Substitutions in a designed minibinder against a nucleotidyl transferase domain protein from Methylobacterium

The target was the polymerase nucleotidyl transferase domain-containing protein from Methylobacterium, and the binder was a minibinder of 85 residues.

Target sequence: MTALLDRAMARARRRPAAKQDEIARLVLAHAGEAETAPDGVDAQTRRAVQAFLRHLDGRYPIREAILFGNRARQTHTAESDADLALVLDGERGDRMTVTLDMAEVAVDVLMETEVLIQPLPFWTGEFAHPDRFSNPALIEAIRRDGLRISHAASAG

Starting binder sequence: NESTEEIGEAMREILEILEMLKDARRISPRIATRLYRQFVRLIGIKAAEKQGEDGDVDELIGQLRRILRRVFRRRIRRFRRRRRR

Folding the sequences together gives this model.
Amino acid sequence: MTALLDRAMARARRRPAAKQDEIARLVLAHAGEAETAPDGVDAQTRRAVQAFLRHLDGRYPIREAILFGNRARQTHTAESDADLALVLDGERGDRMTVTLDMAEVAVDVLMETEVLIQPLPFWTGEFAHPDRFSNPALIEAIRRDGLRISHAASAG
Amino acid sequence: NESTEEIGEAMREILEILEMLKDARRISPRIATRLYRQFVRLIGIKAAEKQGEDGDVDELIGQLRRILRRVFRRRIRRFRRRRRR
Repeated sequence: MTALLDRAMARARRRPAAKQDEIARLVLAHAGEAETAPDGVDAQTRRAVQAFLRHLDGRYPIREAILFGNRARQTHTAESDADLALVLDGERGDRMTVTLDMAEVAVDVLMETEVLIQPLPFWTGEFAHPDRFSNPALIEAIRRDGLRISHAASAG
Repeated sequence: NESTEEIGEAMREILEILEMLKDARRISPRIATRLYRQFVRLIGIKAAEKQGEDGDVDELIGQLRRILRRVFRRRIRRFRRRRRR
């Protein structure tokens, strides 16, 4: 237990019981947000990714959204970026143009959820043939470690 | 490097917009730092691409400025409503 946490708990114990319960609920909520759900994605990350996908709904033919990096490996903090691969159907477009459009949505999500999504668009052909992508090791890592975020109802 | 100076000046404008948003309490210092880092990352990715040169990076920086201006306009309206207590 850190000295700071000790001091905070000592001060909290001096508050009226209702205030102690409020403080305890906040602590448990933050601890619960860090805990991993059965699908391997914590609640804070899921809320941010779902908000991001909702903002993009109908704008891109998203086949898959795959969380990777620190948040997928459970090595993250609440302030870590959320690396998100977006596998798009259709003909390959301009990656930087799509990335910038998605980055604007990520700015809105950051302000809503305090999680910064780092979007990385791919097209299905690139994902099927990593040897043709400029960084095949990245696609391989996403496949190995990535967690698919289900937003299937939005595929409409 | 002349390209480095041009990128530095354009990034300074982005930083000035973020500082103005911080000063007006539209974003927190933590959020401003994370947005700046994201934009530096995107510029670094573009600069590392084999197909583009200095002109492509300048266009990217212009697009990033436009993103901040659009977000800034949305945040100003919401911020004014909160500040009117």

Every structure and every binding outcome described here was computed from modelled complexes of the two proteins; none was measured, and whether any of these designs really binds is unknown.

The first design carried arginine 74 to asparagine, in the binder's third helix. The binding call for this substitution against the target was a predicted loss, so the starting binder remained the template. Arg74 had formed salt bridges with the target's Glu104 and Asp108, whereas Asn74 made no lasting contact. The binder's Arg70 picked up a salt bridge with Asp108, which evidently did not compensate. The likely reason is charge: asparagine is neutral and cannot pair ionically with two acidic residues.

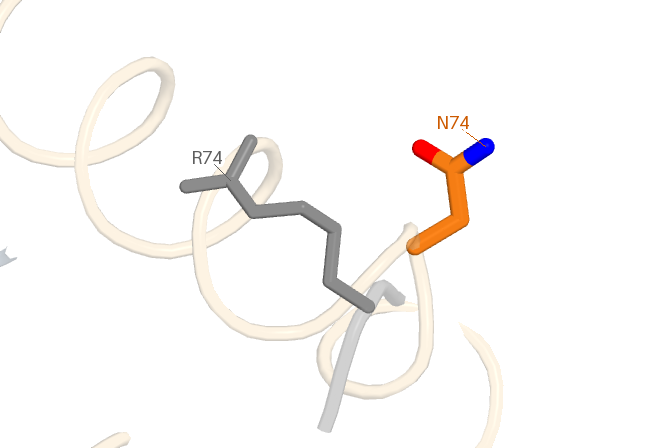
Close-up of arginine 74 to asparagine, with the old side chain in gray and the new one in orange; no target residue, which would be blue, lies close enough to be drawn. Only one of the repeated predictions is pictured each time, with dashes for its possible hydrogen bonds; the text goes by what most predictions agree on, which may be fewer bonds.

The next design combined arginine 34 to histidine with arginine 41 to leucine, both in the second helix. The double variant was predicted to leave this binder far less able to bind the target, and the template did not change. In the template, Arg34 bridged to the target's Asp81, hydrogen-bonded to the backbone of Glu79 and Glu114, and lay against Glu79 and Leu116. Arg41 bridged to Asp83 and hydrogen-bonded to Gln118. The model of the variant was too uncertain for its new contacts to be read. Removing two strong positive charges from an acidic part of the target probably hurt, but the two changes cannot be separated.

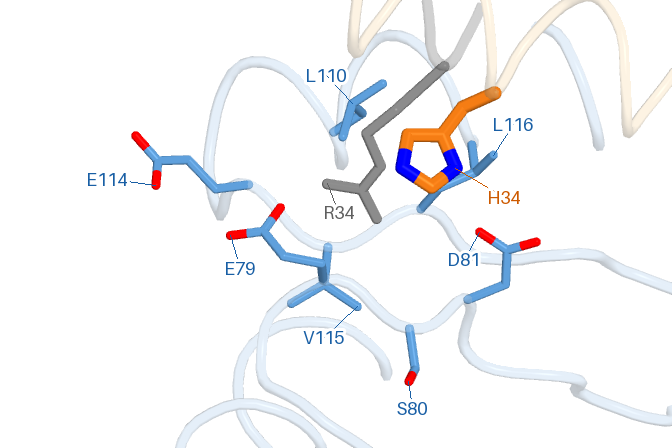
Close-up of arginine 34 to histidine, with target residues including Glu79, Asp81, Glu114 and Leu116.

Arginine 34 to lysine was then paired with glutamate 53 to threonine, in a loop. With these substitutions, the binder was predicted to hold the target more firmly, and both were carried into the template. Lys34 kept a hydrogen bond to the backbone of Glu79, formed a salt bridge with that residue's side chain, and rested against Leu110 and Leu116. The bridge to Asp81 was gone. Neither Glu53 nor Thr53 had a lasting contact with the target. Lysine may suit this spot because it keeps the positive charge while its long aliphatic chain can lie on the leucines, although the pairing leaves the share of each substitution open.

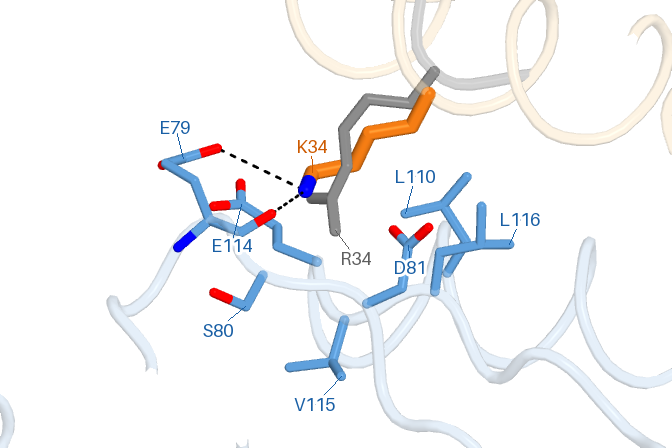
Close-up of arginine 34 to lysine, with target residues including Glu79, Asp81, Leu110 and Leu116.

Glutamine 38 to leucine, one helical turn along from Lys34, came next. Predicted binding of this binder to the target, given the substitution, rose, and Leu38 entered the template. Gln38 had touched only the target's Leu116. Leu38 kept that contact and added Ala103, while the binder's Leu42 settled against Met96. These target residues are nonpolar, so a nonpolar side chain probably fits better here than a polar amide.

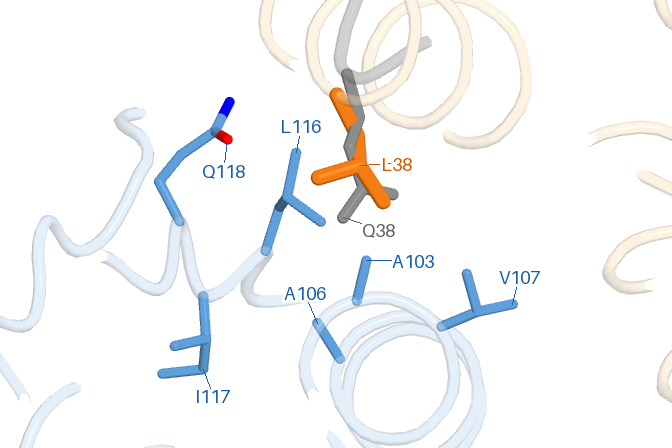
Close-up of glutamine 38 to leucine, with target residues including Ala103, Val107 and Leu116.

The following design changed arginine 37 to histidine, also in the second helix. The binding call for it against the target was a predicted loss, and the template stood. Arg37 had formed a salt bridge with the target's Asp81; His37 only came near Gln118. The neighbours rearranged: Lys34 moved its salt bridge from Glu79 to Asp81, and Arg41 gained one with Asp83. Histidine is shorter than arginine and largely uncharged at neutral pH, which probably explains why it could not replace the lost pairing.

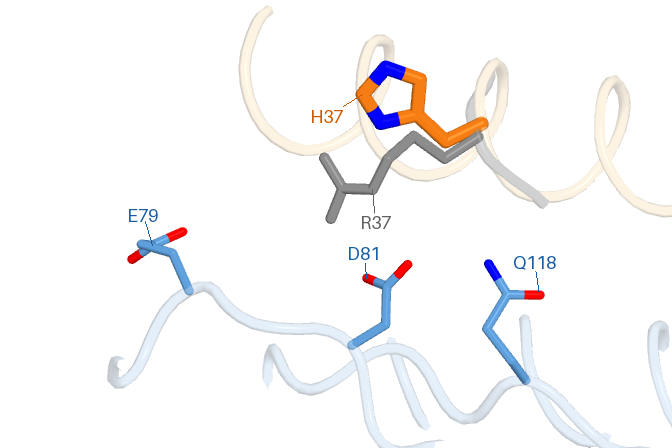
Close-up of arginine 37 to histidine, with the target's Glu79, Asp81 and Gln118.

Arginine 41 to lysine was tried together with valine 71 to isoleucine, the latter in the third helix. This double variant was thought, on the predictions, to leave the binder less able to bind the target, and neither change was kept. Arg41 had hydrogen-bonded to the target's Gln118 and packed against it, while Lys41 made only a glancing approach. Ile71 kept Val71's contact with Val107 and added Met111, and the binder's Arg70 lost its packing on Glu104. The weakened contact at Gln118 may have mattered more than the added nonpolar one, but no variant tested the two changes apart.

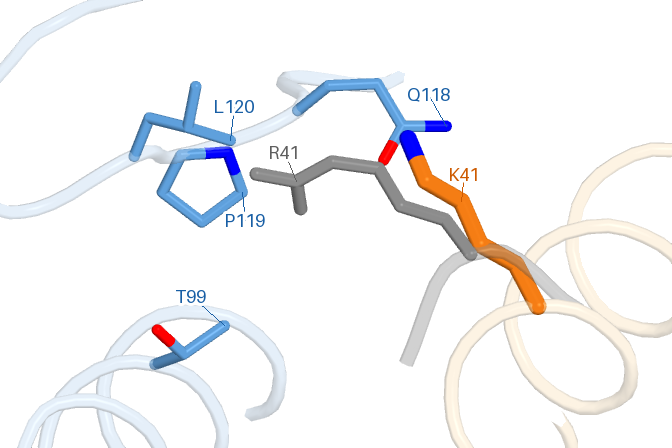
Close-up of arginine 41 to lysine, with target residues including Thr99, Gln118 and Leu120.

Leucine 35 to alanine shortened a nonpolar side chain in the second helix. With it, the binder was predicted to hold the target less firmly, and the template kept Leu35. That leucine had packed against the target's Val107 and Leu110; Ala35 scarcely reached Leu110, and the binder's Leu42 lost its contact with Ala103. Alanine is probably too small to cover this nonpolar surface.

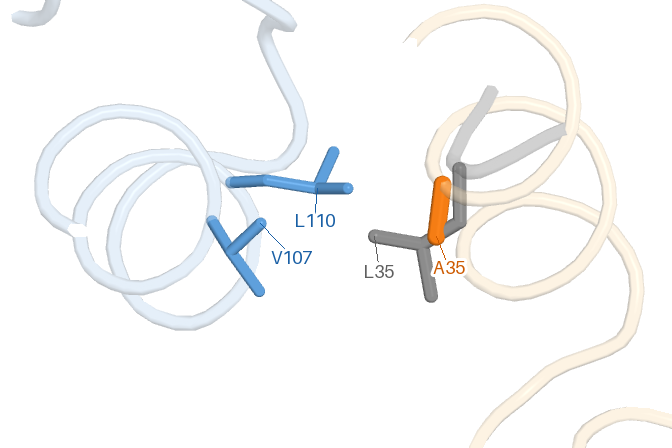
Close-up of leucine 35 to alanine, with the target's Val107 and Leu110.

Isoleucine 67 to valine made a smaller cut, in the third helix. Predicted binding of this binder to the target, given the substitution, dropped, and Ile67 stayed in the template. The listed contact was the same before and after, with either side chain lying against the target's Glu104, so the contacts do not explain the loss. Valine is one methylene smaller, and slightly poorer filling is a possible but unproven cause.

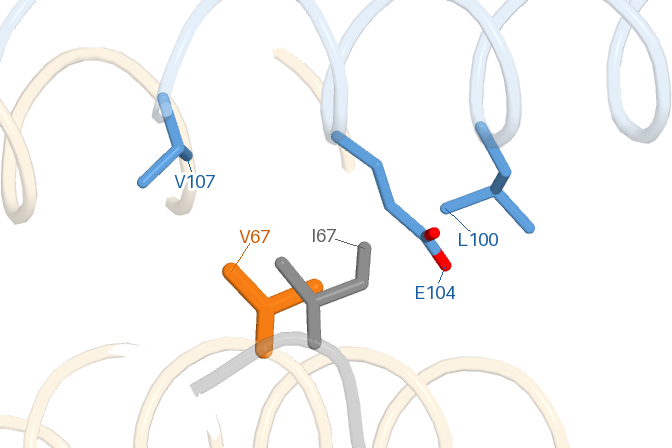
Close-up of isoleucine 67 to valine, with the target's Leu100, Glu104 and Val107.

Leucine 38 to methionine revisited a position already altered. The binding call for it against the target was no predicted change, so Leu38 was retained. Met38 kept the contact with the target's Leu116 and exchanged Ala103 for Val107, while the binder's Leu42 lost its contacts with Met96 and Ala103. Both side chains are nonpolar and similar in size, which is consistent with a level result.

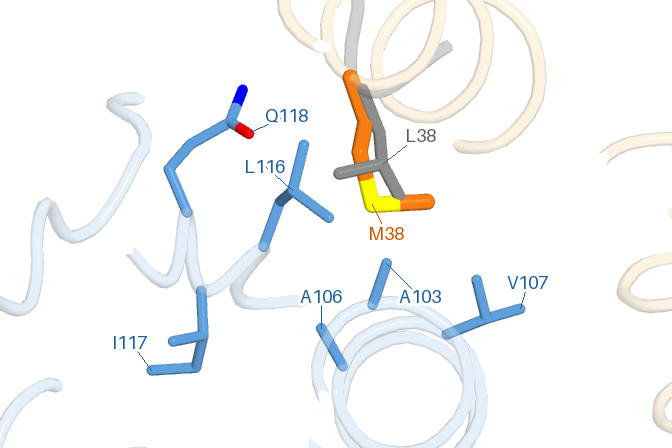
Close-up of leucine 38 to methionine, with target residues including Ala103, Val107 and Leu116.

Glycine 55 to leucine, in a loop, was joined to leucine 60 to phenylalanine, in the third helix. The double variant was thought, on the predictions, to leave this binder better able to bind the target, and both substitutions joined the template. Leu60 had lain against the target's Leu100. Phe60 lay against Met96 instead, and the binder's Ile67 took up contact with Leu100. Position 55 showed no lasting contact in either form. The larger aromatic ring may have let the binder cover more of this nonpolar patch, but the contribution of Leu55 was not isolated.

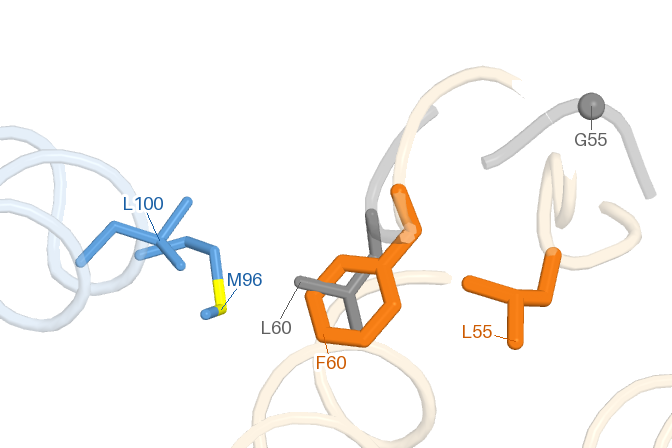
Close-up of leucine 60 to phenylalanine and glycine 55 to leucine, with the target's Met96 and Leu100.

Glutamine 63 to arginine, also in the third helix, was made alone. With it, the binder was predicted to hold the target more firmly, and Arg63 was carried forward. Gln63 had only packed against the target's Leu100. Arg63 kept that contact and added salt bridges with Asp101 and Glu104. Nearby, the binder's Arg70 gained a hydrogen bond to the backbone of Glu104, while Ile67 lost its contact with Leu100. The probable benefit is the new positive charge facing two acidic residues.

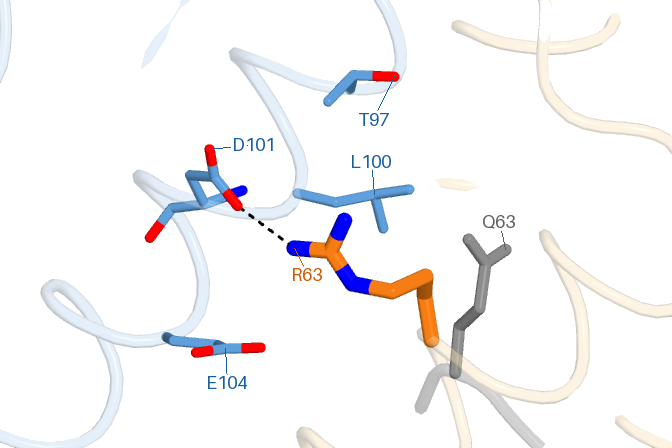
Close-up of glutamine 63 to arginine, with the target's Thr97, Leu100, Asp101 and Glu104.

Glycine 8 to glutamate, in the first helix, was combined with arginine 70 to lysine, in the third. Predicted binding of this binder to the target, given the pair, stayed level, and the template was unchanged. Residue 8 had no lasting contact in either form. Arg70 had bridged to the target's Glu104 and Asp108 and hydrogen-bonded to the backbone of Glu104; Lys70 kept only the bridge to Asp108, but added packing on Val107. Keeping the positive charge may have limited the cost.

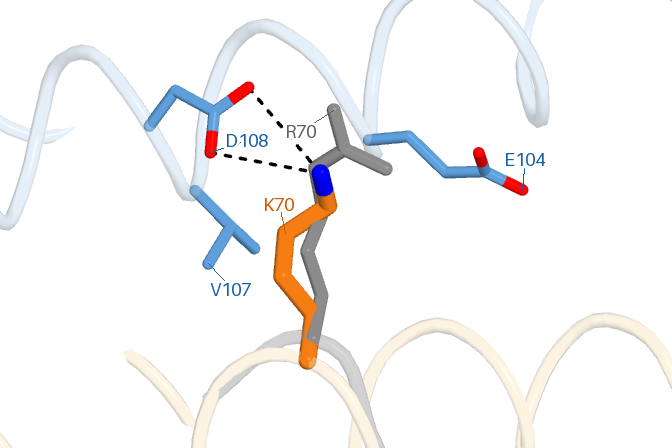
Close-up of arginine 70 to lysine in the design that also carried glutamate 8, with the target's Glu104, Val107 and Asp108.

Arginine 70 to lysine was then tested by itself. The binding call for it against the target was again no predicted change, and Arg70 remained. The contacts matched those of the preceding design: the salt bridge with Glu104 was lost, the one with Asp108 survived, and Val107 was touched. Lysine therefore appeared to be an acceptable substitute here with or without the change at position 8.

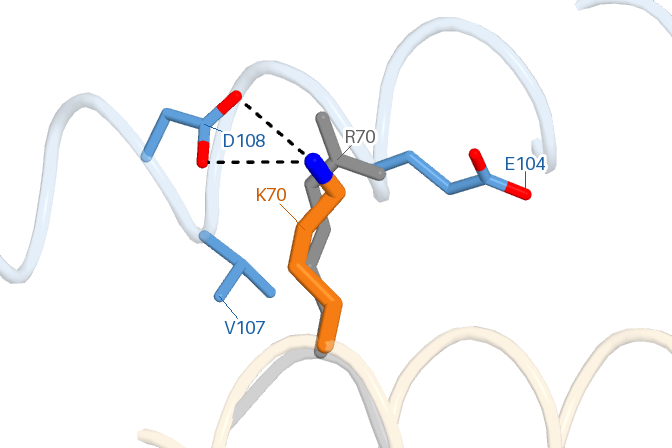
Close-up of arginine 70 to lysine alone, with the target's Glu104, Val107 and Asp108.

Lysine 50 to arginine, in a loop, accompanied arginine 70 to phenylalanine. The double variant was predicted to leave this binder just as able to bind the target, and neither change was adopted. Residue 50 had no lasting contact before or after. Phe70 lost both salt bridges and the hydrogen bond, keeping only packing on Glu104. The contacts alone would suggest a cost, and they do not show why none was predicted.

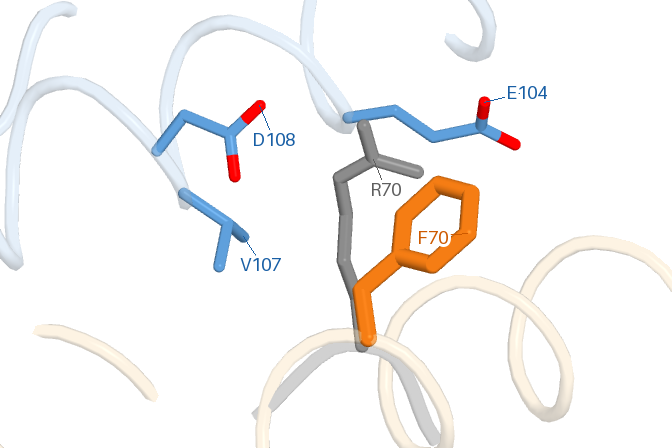
Close-up of arginine 70 to phenylalanine, with the target's Glu104, Val107 and Asp108.

Isoleucine 67 to leucine returned to a position where valine had been tried. With it, the binder was predicted to hold the target just as firmly, and Ile67 was kept. In the current template, Ile67 sat only loosely near the target's Leu100, Ala103, Glu104 and Val107; Leu67 packed on the last three. Leucine and isoleucine are equal in size and both nonpolar, which fits the level outcome.

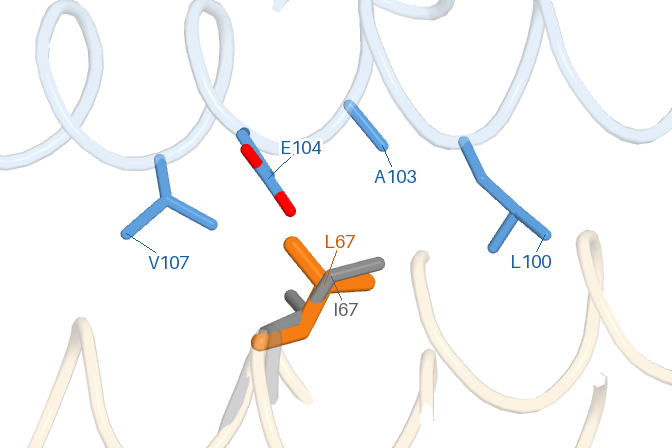
Close-up of isoleucine 67 to leucine, with the target's Leu100, Ala103, Glu104 and Val107.

Lysine 34 to methionine was paired with arginine 70 to histidine. Predicted binding of this binder to the target, given both, stayed level, and the template was not altered. Met34 still packed on the target's Glu79, Leu110 and Leu116 but lost the salt bridge with Glu79 and the hydrogen bond to the backbone of Glu114. His70 kept a hydrogen bond to Asp108 and touched Val107, without the former salt bridges. The binder's Arg30 gained a hydrogen bond to the backbone of Ala78, which may have offset part of the loss.

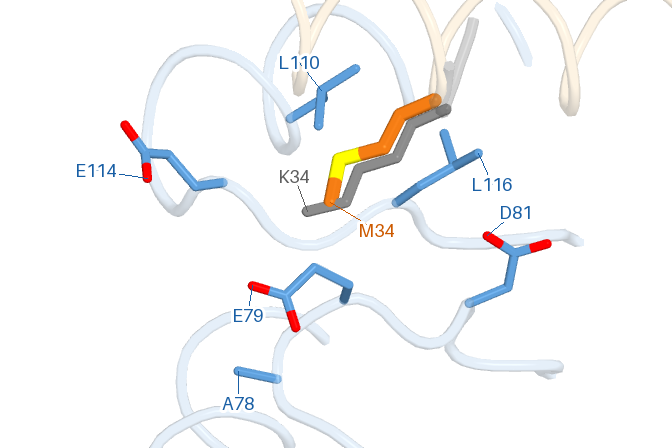
Close-up of lysine 34 to methionine, with target residues including Glu79, Asp81, Leu110 and Leu116.

Arginine 66 to glutamate reversed a charge in the third helix. The binding call for it against the target was no predicted change, and Arg66 stayed. Arg66 had packed on the target's Glu104 and formed a salt bridge with it, whereas Glu66 placed a negative charge close to that same acidic residue. Repulsion would be expected to weaken binding, so the contacts do not account for this result.

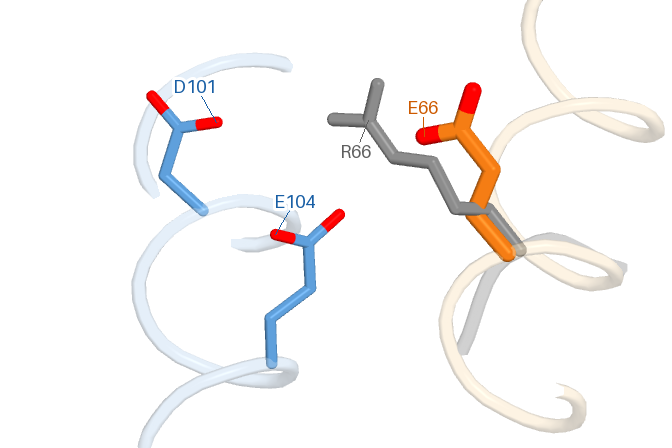
Close-up of arginine 66 to glutamate, with the target's Asp101 and Glu104.

The best design overall was therefore the one completed by glutamine 63 to arginine. It differed from the starting binder by Lys34, Leu38, Thr53, Leu55, Phe60 and Arg63, and was predicted to bind far better, with a confidently modelled interface.

Best binder sequence: NESTEEIGEAMREILEILEMLKDARRISPRIATKLYRLFVRLIGIKAAEKQGTDLDVDEFIGRLRRILRRVFRRRIRRFRRRRRR

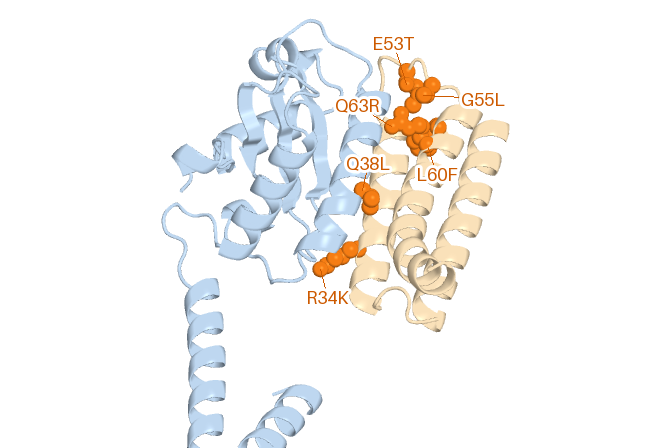
The whole complex of the best design, with the target in pale blue, the binder in pale orange and the side chains that differ from the start as orange spheres.

Taken together, the predictions favor a binder that sets two helices against this target, with nonpolar side chains at the centre and positive ones facing its acidic residues. In the second helix, position 35 needs a leucine-sized nonpolar side chain to cover Val107 and Leu110, and alanine should be avoided. Position 38 favors leucine or methionine over glutamine. Position 37 favors arginine, which reaches Asp81, over histidine. At position 34, lysine is a sound choice beside Glu79 and the leucines, but its advantage over arginine was seen only alongside Thr53, and methionine was tolerated alongside His70. Arginine is the safer choice at position 41, near Asp83 and Gln118, though both alternatives there were tested only with other changes.

In the third helix, arginine at position 63 has the clearest support, through Asp101 and Glu104. Arginine at position 74 is also favored over asparagine. Position 67 accepts isoleucine or leucine, while valine did worse in an earlier template. Phenylalanine at position 60 is favored together with Leu55 near Met96 and Leu100. Positive charge suits the surroundings of positions 66 and 70, yet the predictions were insensitive to its loss at either, so these are reasonable places for further variation. What to avoid most is trimming the nonpolar centre or giving up the charged partners of Asp81 and Asp108 at positions 37 and 74.